Designing a minibinder against an Asp23/Gls24 family protein

The target is an Asp23/Gls24 family envelope stress response protein from Actinomycetes: MNSSGEVIAAILAALDTIDGLRPANTLGTEPPAWWPWDARGFAVDLTPTRVEVRVTAAQLPLTPLLDKAGEAVRAALAGTPWSDARVRLVVTELDAAAFDGEGRVT

The starting minibinder is: SNIIPEVDYDRIANQWARQGTATGLVFLAIFFTHVVEQANAQSPRQLRLLKKAIRKLKKAAKKLRKKTKSKKDKRAAKRVEKKSQELLDILNN

Here is the predicted structure of the unmutated complex.
Amino acid sequence: MNSSGEVIAAILAALDTIDGLRPANTLGTEPPAWWPWDARGFAVDLTPTRVEVRVTAAQLPLTPLLDKAGEAVRAALAGTPWSDARVRLVVTELDAAAFDGEGRVT
Amino acid sequence: SNIIPEVDYDRIANQWARQGTATGLVFLAIFFTHVVEQANAQSPRQLRLLKKAIRKLKKAAKKLRKKTKSKKDKRAAKRVEKKSQELLDILNN
Repeated sequence: MNSSGEVIAAILAALDTIDGLRPANTLGTEPPAWWPWDARGFAVDLTPTRVEVRVTAAQLPLTPLLDKAGEAVRAALAGTPWSDARVRLVVTELDAAAFDGEGRVT
Repeated sequence: SNIIPEVDYDRIANQWARQGTATGLVFLAIFFTHVVEQANAQSPRQLRLLKKAIRKLKKAAKKLRKKTKSKKDKRAAKRVEKKSQELLDILNN
């Protein structure tokens, strides 16, 4: 889990464990048919010292979601070249489902 | 923790206010109410951006209240204006 692509995949897998969050759609369009990677990876920016992860929230309140996601992302970065990177976890949009208090189903 | 959680209040406000509907403004008021209840965990920069977004919501609600011909929308806009001011008062205290 050492390449940037592998780290992005690990971050996306970590986000998949969090109900109420999904990677933000930063492209606005479908990727080209020749694109071999998960298009959700465009929600993750990696530099040698920084990681930015952009998400859409489908639940409120945000604090417990962001705490869980932060723990999951930190675990995904552990043991990688980005383990000491500054990480921004940014909510950029809300899904209408975040406002459906009566629509919760157990 | 080396994780900095943030909320892009300006982008979220634009997402729902751009619809120009009472429903979108009510959703923002609900959202900001939740955020203000959790505001003690936010940085000074995030608090400034939150206040700015709530002021935008109040202004958008005032504009809707003055322009709409719908009594239902006017009542909703009035409630959003009042709620926005309540949230600002909490944050400024």

All structures and effects on binding described here are computed, not measured.

Trial 1 changes the binder by Gln38His and leaves predicted binding about the same. In the binder's second helix, Gln38 grazes target Thr63, whereas histidine rests against target Pro61. The starting design remains the running best.

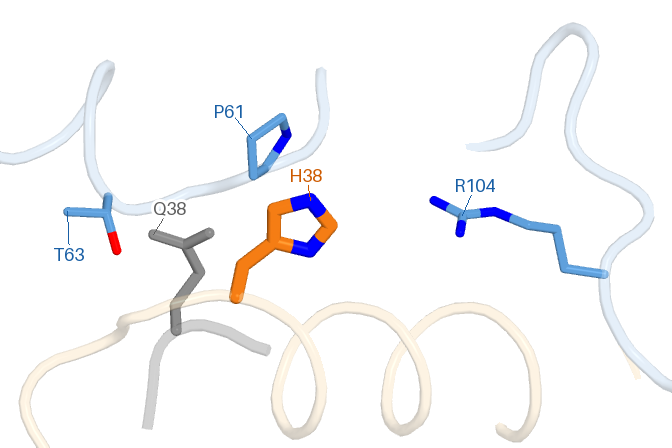
Gln38His near target Pro61, Thr63 and Arg104, with the old side chain gray, the new one orange and target residues blue. In every panel, a dashed line is a polar contact in that particular model; only those that persist from model to model count as bonds in the text.

Trial 2, Gln15Met, is predicted to impair binding. This first-helix glutamine lies against target Glu93 and hydrogen-bonds to the backbone of target Leu94. Methionine lacks the amide and only brushes Leu94, so it may fit less well, although new contacts appear elsewhere.

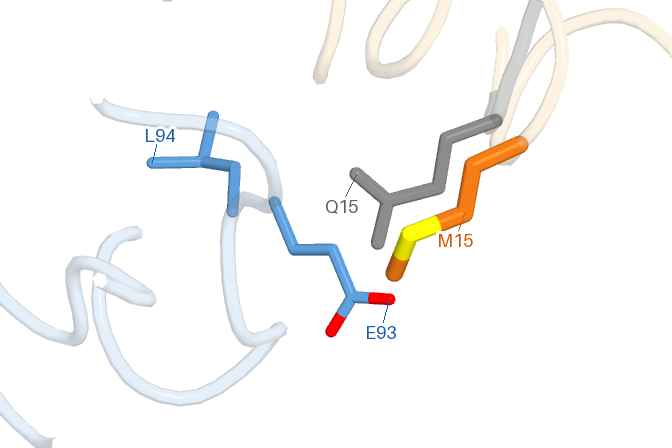
Gln15Met beside target Glu93 and Leu94.

Trial 3, Ile4Lys+Phe31Leu, brings a large predicted loss. In the binder's strand, Lys4 preserves the backbone hydrogen bonds to target Val87 and Leu89. In its second helix, Phe31 meets a hydrophobic cluster of target Leu60, Leu62, Leu94 and Phe99, but leucine reaches only Leu62 and Leu94. Poorer packing is a likely cause, though the changes are not tested separately.

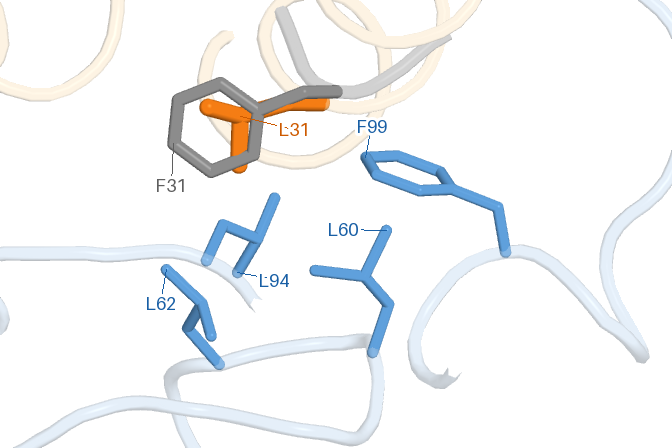
Phe31Leu among target Leu60, Leu62, Leu94 and Phe99.

In trial 4, Phe31Tyr is expected to hurt badly. Tyrosine keeps only a glancing contact with target Leu62, and binder Arg11 loses its salt bridge to target Glu93. The added hydroxyl probably finds neither room nor a polar partner in the cluster.

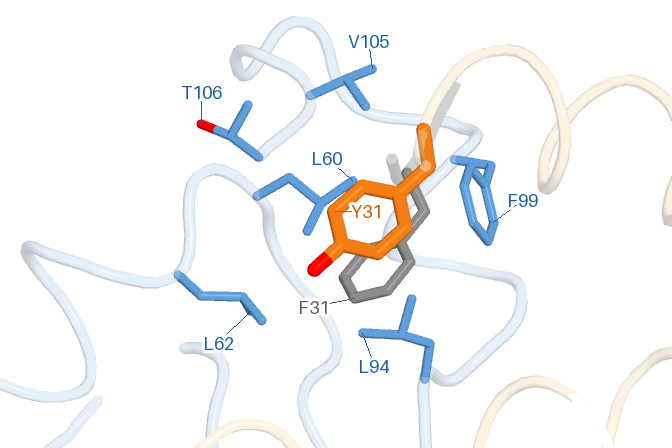
Phe31Tyr with target Leu60, Leu62, Leu94 and Phe99.

Trial 5, Phe27Arg, is predicted to improve binding and becomes the running best. Both side chains lean from the second helix onto target Phe99. Arginine can lie along an aromatic ring while exposing its charge to water, but the contacts do not explain the gain. Elsewhere, binder Arg45 now approaches target Arg88, another positive charge.

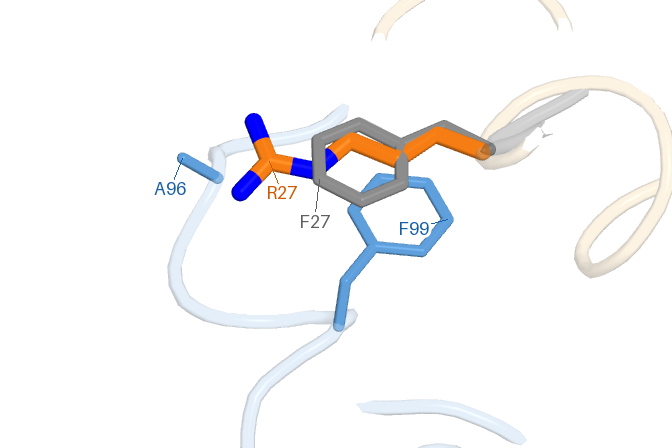
Phe27Arg near target Ala96 and Phe99.

Trial 6, Trp16Ile+Ile30His, is predicted to impair binding severely. The broad ring of first-helix Trp16 covers target Leu94, Ala96 and Phe99, while second-helix Ile30 meets target Phe99 and Glu102. Each replacement retains only Phe99, and binder Arg11 loses its salt bridge. Either change could be responsible.

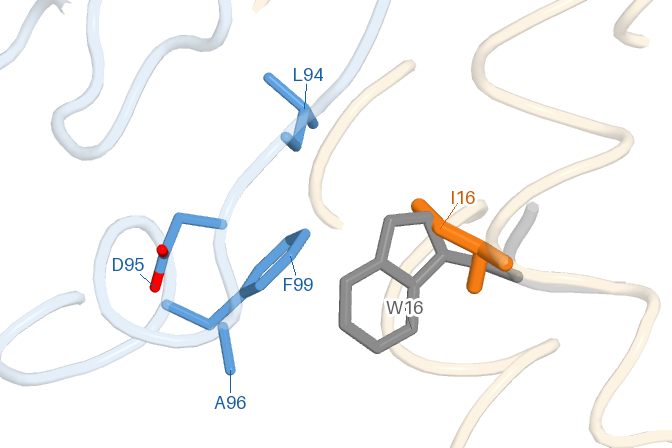
Trp16Ile beside target Leu94, Asp95, Ala96 and Phe99.

Trial 7, Gln42Met, gives a predicted loss. Neither residue at this binder loop position touches the target consistently. Binder Val7 gains contact with target Leu62, and binder Arg45 leaves target Arg88. Both shifts look favorable, so the loss is unexplained.

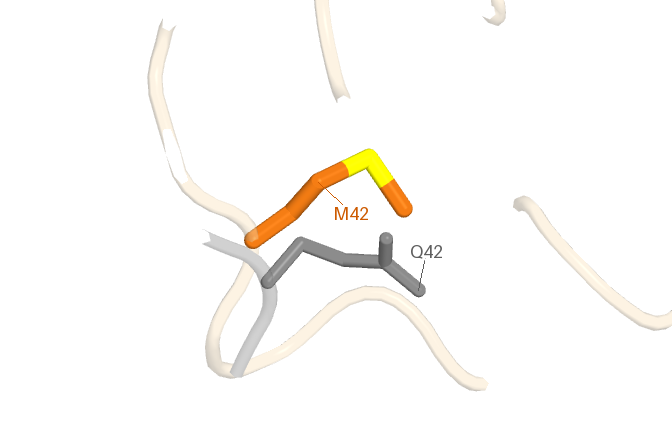
Gln42Met, with no target residue close enough to draw.

Trial 8, Thr68Ser, is expected to make little difference. It removes a methyl group from a binder loop residue that has no lasting target contact before or after. The running best still carries only Phe27Arg.

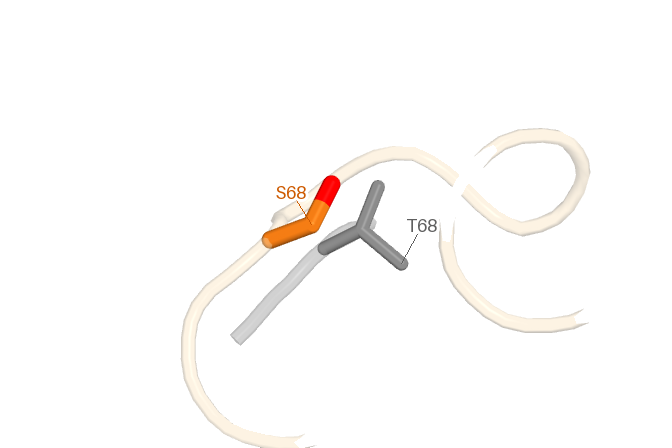
Thr68Ser, with no target residue close enough to draw.

With His34Trp, trial 9 produces a large predicted loss. Tryptophan keeps this second-helix position against target Leu60 and adds target Pro61, yet the salt bridge from binder Arg11 to target Glu93 disappears. The bulkier ring may shift how the binder sits, so a local contact can come at a cost elsewhere.

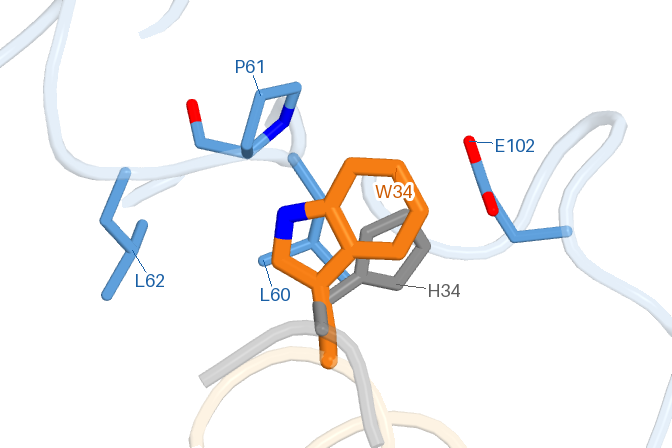
His34Trp near target Leu60, Pro61, Leu62 and Glu102.

Trial 10, Ser1Thr, is predicted to be roughly neutral and is not kept. At the binder's N-terminus, serine skims target Arg74. Threonine hydrogen-bonds through its backbone to Arg74, bonds to the backbone of target Ser83 and touches target Val87. Ordering a flexible chain end may cost about as much as these contacts return.

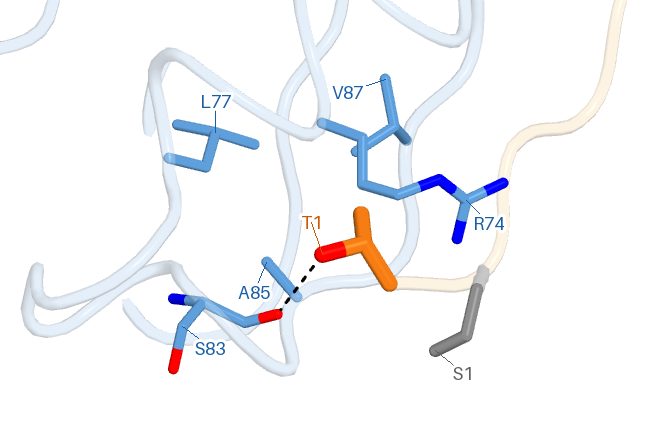
Ser1Thr near target Arg74, Ser83 and Val87.

Trial 11, Asp8Asn+Phe31Thr, is expected to hurt greatly. In the loop after the binder's strand, Asn8 preserves the backbone hydrogen bond to target Val91 and the contact with target Thr92. Small, polar Thr31 retains only Leu94 of the target's hydrophobic cluster. Position 31 is the likelier cause, given its other variants, although this pair cannot establish that.

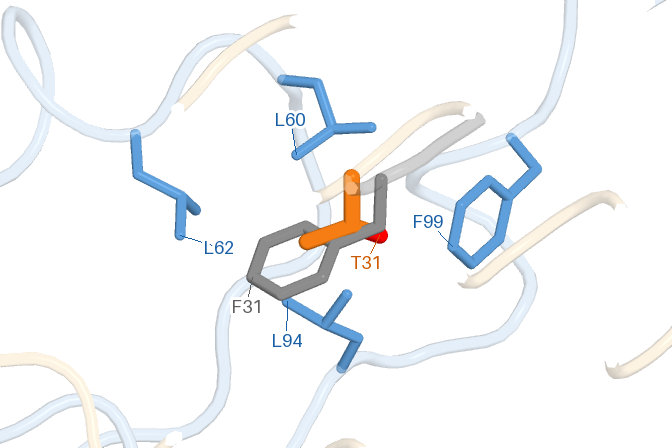
Phe31Thr among target Leu60, Leu62, Leu94 and Phe99.

Trial 12, Val7Phe+Val26Leu, is predicted to impair binding. In the strand, Val7 lightly touches target Leu62 and Val91, while phenylalanine presses against both and target Leu66. Second-helix Leu26 newly reaches target Val105. However, binder Asn2 loses its backbone bond to target Val87, binder Ile12 leaves target Glu93, and binder Phe31 leaves target Leu60. The extra bulk plausibly displaces existing contacts.

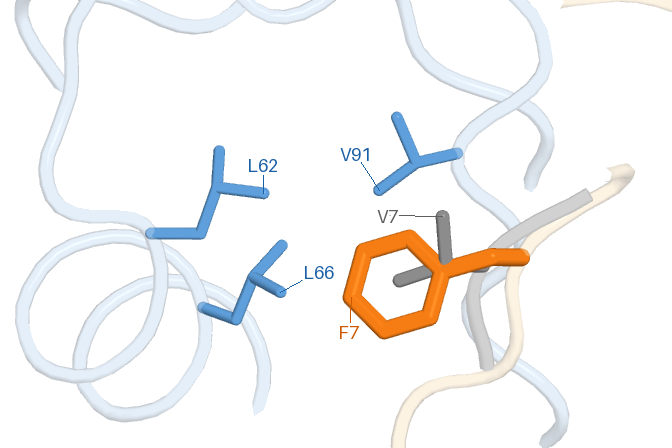
Val7Phe beside target Leu62, Leu66 and Val91.

Trial 13, Pro5Tyr+Ile30Met, yields no clear predicted gain or loss, so neither change is kept. In the strand, tyrosine retains proline's contact with target Leu66 and adds target Leu89. Met30 only grazes target Phe99 and Glu102, where isoleucine sits firmly. Opposing effects may cancel.

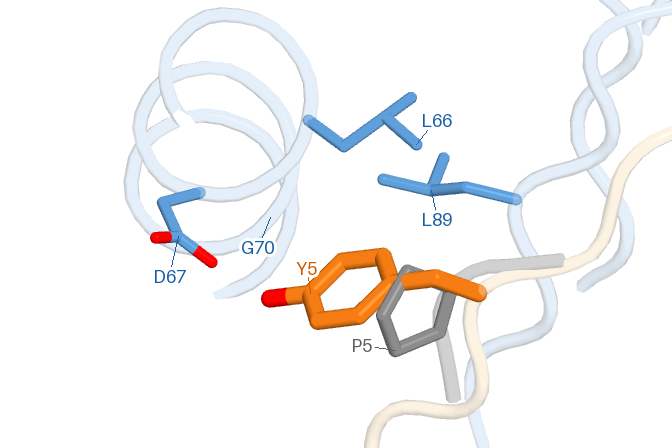
Pro5Tyr near target Leu66, Asp67, Gly70 and Leu89.

Trial 14, Arg45Lys+Ala77Leu, gives a predicted gain, and both changes join the running best. Third-helix Arg45 lies near target Arg88, whereas lysine has no persistent target contact, which may ease repulsion. Position 77, in the fourth helix, stays off the interface, though leucine could stabilize the binder's own fold. Neither change can be credited alone.

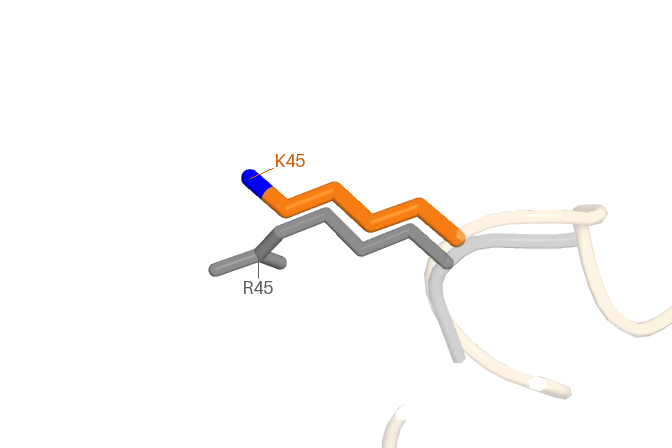
Arg45Lys, with no target residue close enough to draw.

Trial 15 repeats Gln42Met on this new running best, and it is again expected to hurt. The loop residue still makes no stable target contact, but binder Gln38 loses a hydrogen bond to target Thr63. That bond does not account for trial 7, so an indirect effect on the loop's shape is possible.

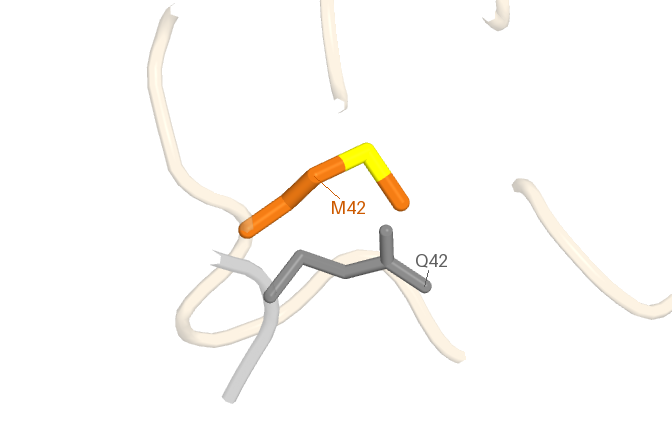
Gln42Met, again with no target residue close enough to draw.

Trial 16, Ile30Met alone, is predicted to impair binding sharply. Ile30 now nestles against target Phe99, Glu102, Gly103 and Arg104, while methionine keeps only Phe99. Hydrogen bonds from binder His34 to target Glu102 and from binder Gln38 to target Thr63 also vanish. A branched side chain seems to fit better here. In trial 13, there was less packing to lose, and binder Tyr5 may have compensated.

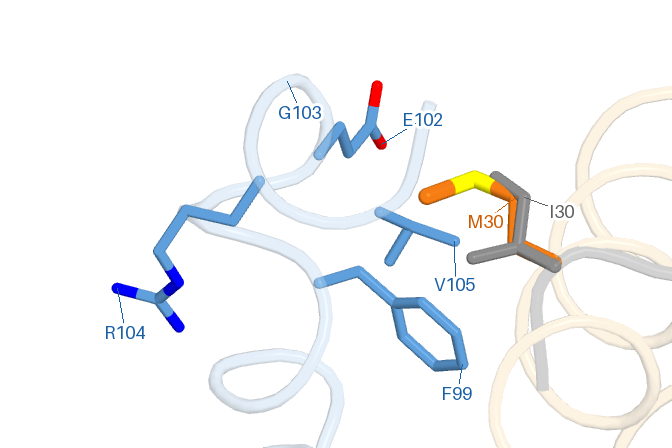
Ile30Met beside target Phe99, Glu102, Gly103, Arg104 and Val105.

In trial 17, Val35Glu is expected to help and is carried forward. This second-helix valine has no regular target contact, and glutamate merely brushes target Leu62. Binder His34 takes over contact with target Pro61 from binder Gln38. No new salt bridge appears, and these small shifts leave the gain without a clear explanation.

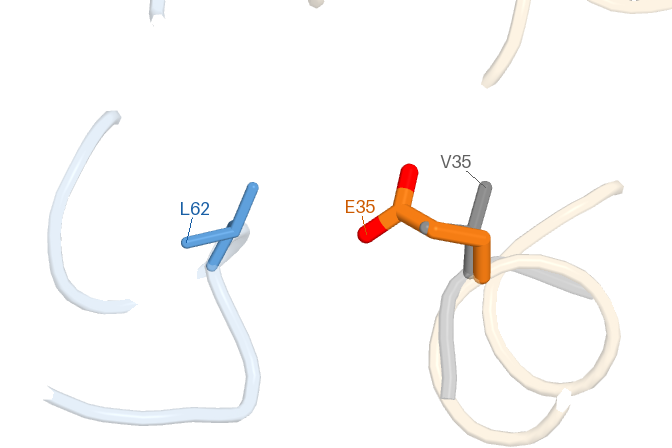
Val35Glu near target Leu62.

Trial 18, Gln15Leu, leaves predicted binding essentially unchanged and is not kept. Leucine stays against target Glu93 but loses the hydrogen bond to target Leu94, while binder Arg11 gains one to the backbone of target Thr92. Methionine makes the same exchange of bonds in trial 2 but also leaves Glu93, suggesting that packing there matters more than the Leu94 bond.

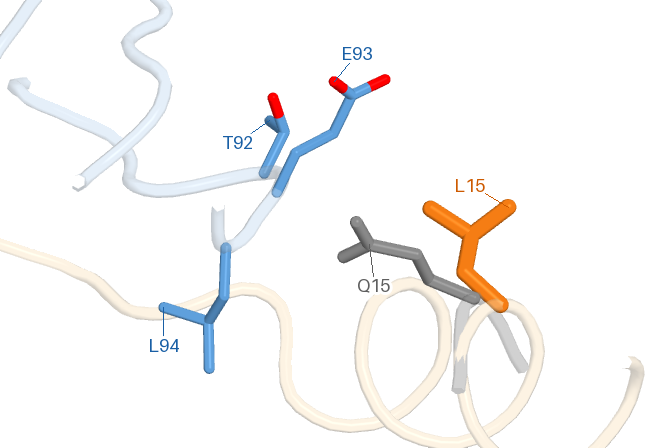
Gln15Leu beside target Thr92, Glu93 and Leu94.

The overall best design carries Phe27Arg+Val35Glu+Arg45Lys+Ala77Leu, with a large predicted gain over the start and a confidently modelled interface. Its sequence is: SNIIPEVDYDRIANQWARQGTATGLVRLAIFFTHEVEQANAQSPKQLRLLKKAIRKLKKAAKKLRKKTKSKKDKRALKRVEKKSQELLDILNN

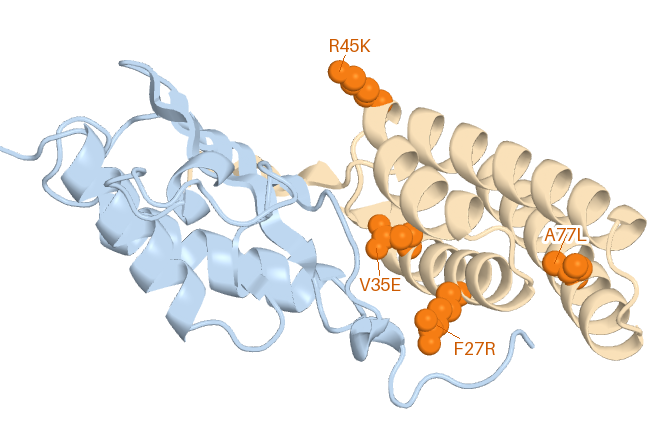
The whole final complex, with the target pale blue, the binder pale orange and side chains that differ from the start as orange spheres.

Against this target, the predictions favor a binder that combines strand pairing with hydrophobic packing. The backbones of binder Asn2, Ile4, Glu6 and Asp8 pair along target Val87, Leu89 and Val91. Complementary charges flank this pairing, with binder Glu6 bridging to target Arg88 and binder Arg11 to target Glu93.

On the binder's helices, the clearest preference is phenylalanine at 31, against target Leu60, Leu62, Leu94 and Phe99. The predictions also favor branched Ile30, histidine over tryptophan at 34, and a residue at 15 that lies against target Glu93. A large aromatic at binder position 16 probably matters too, though it is changed only in a pair. Around this core, they favor binder Arg27, Glu35 and Gln42, and Lys45 together with Leu77. They disfavor smaller or more polar residues at 31, and added bulk that gains local contacts while disturbing the strand pairing, hydrophobic cluster or salt bridges.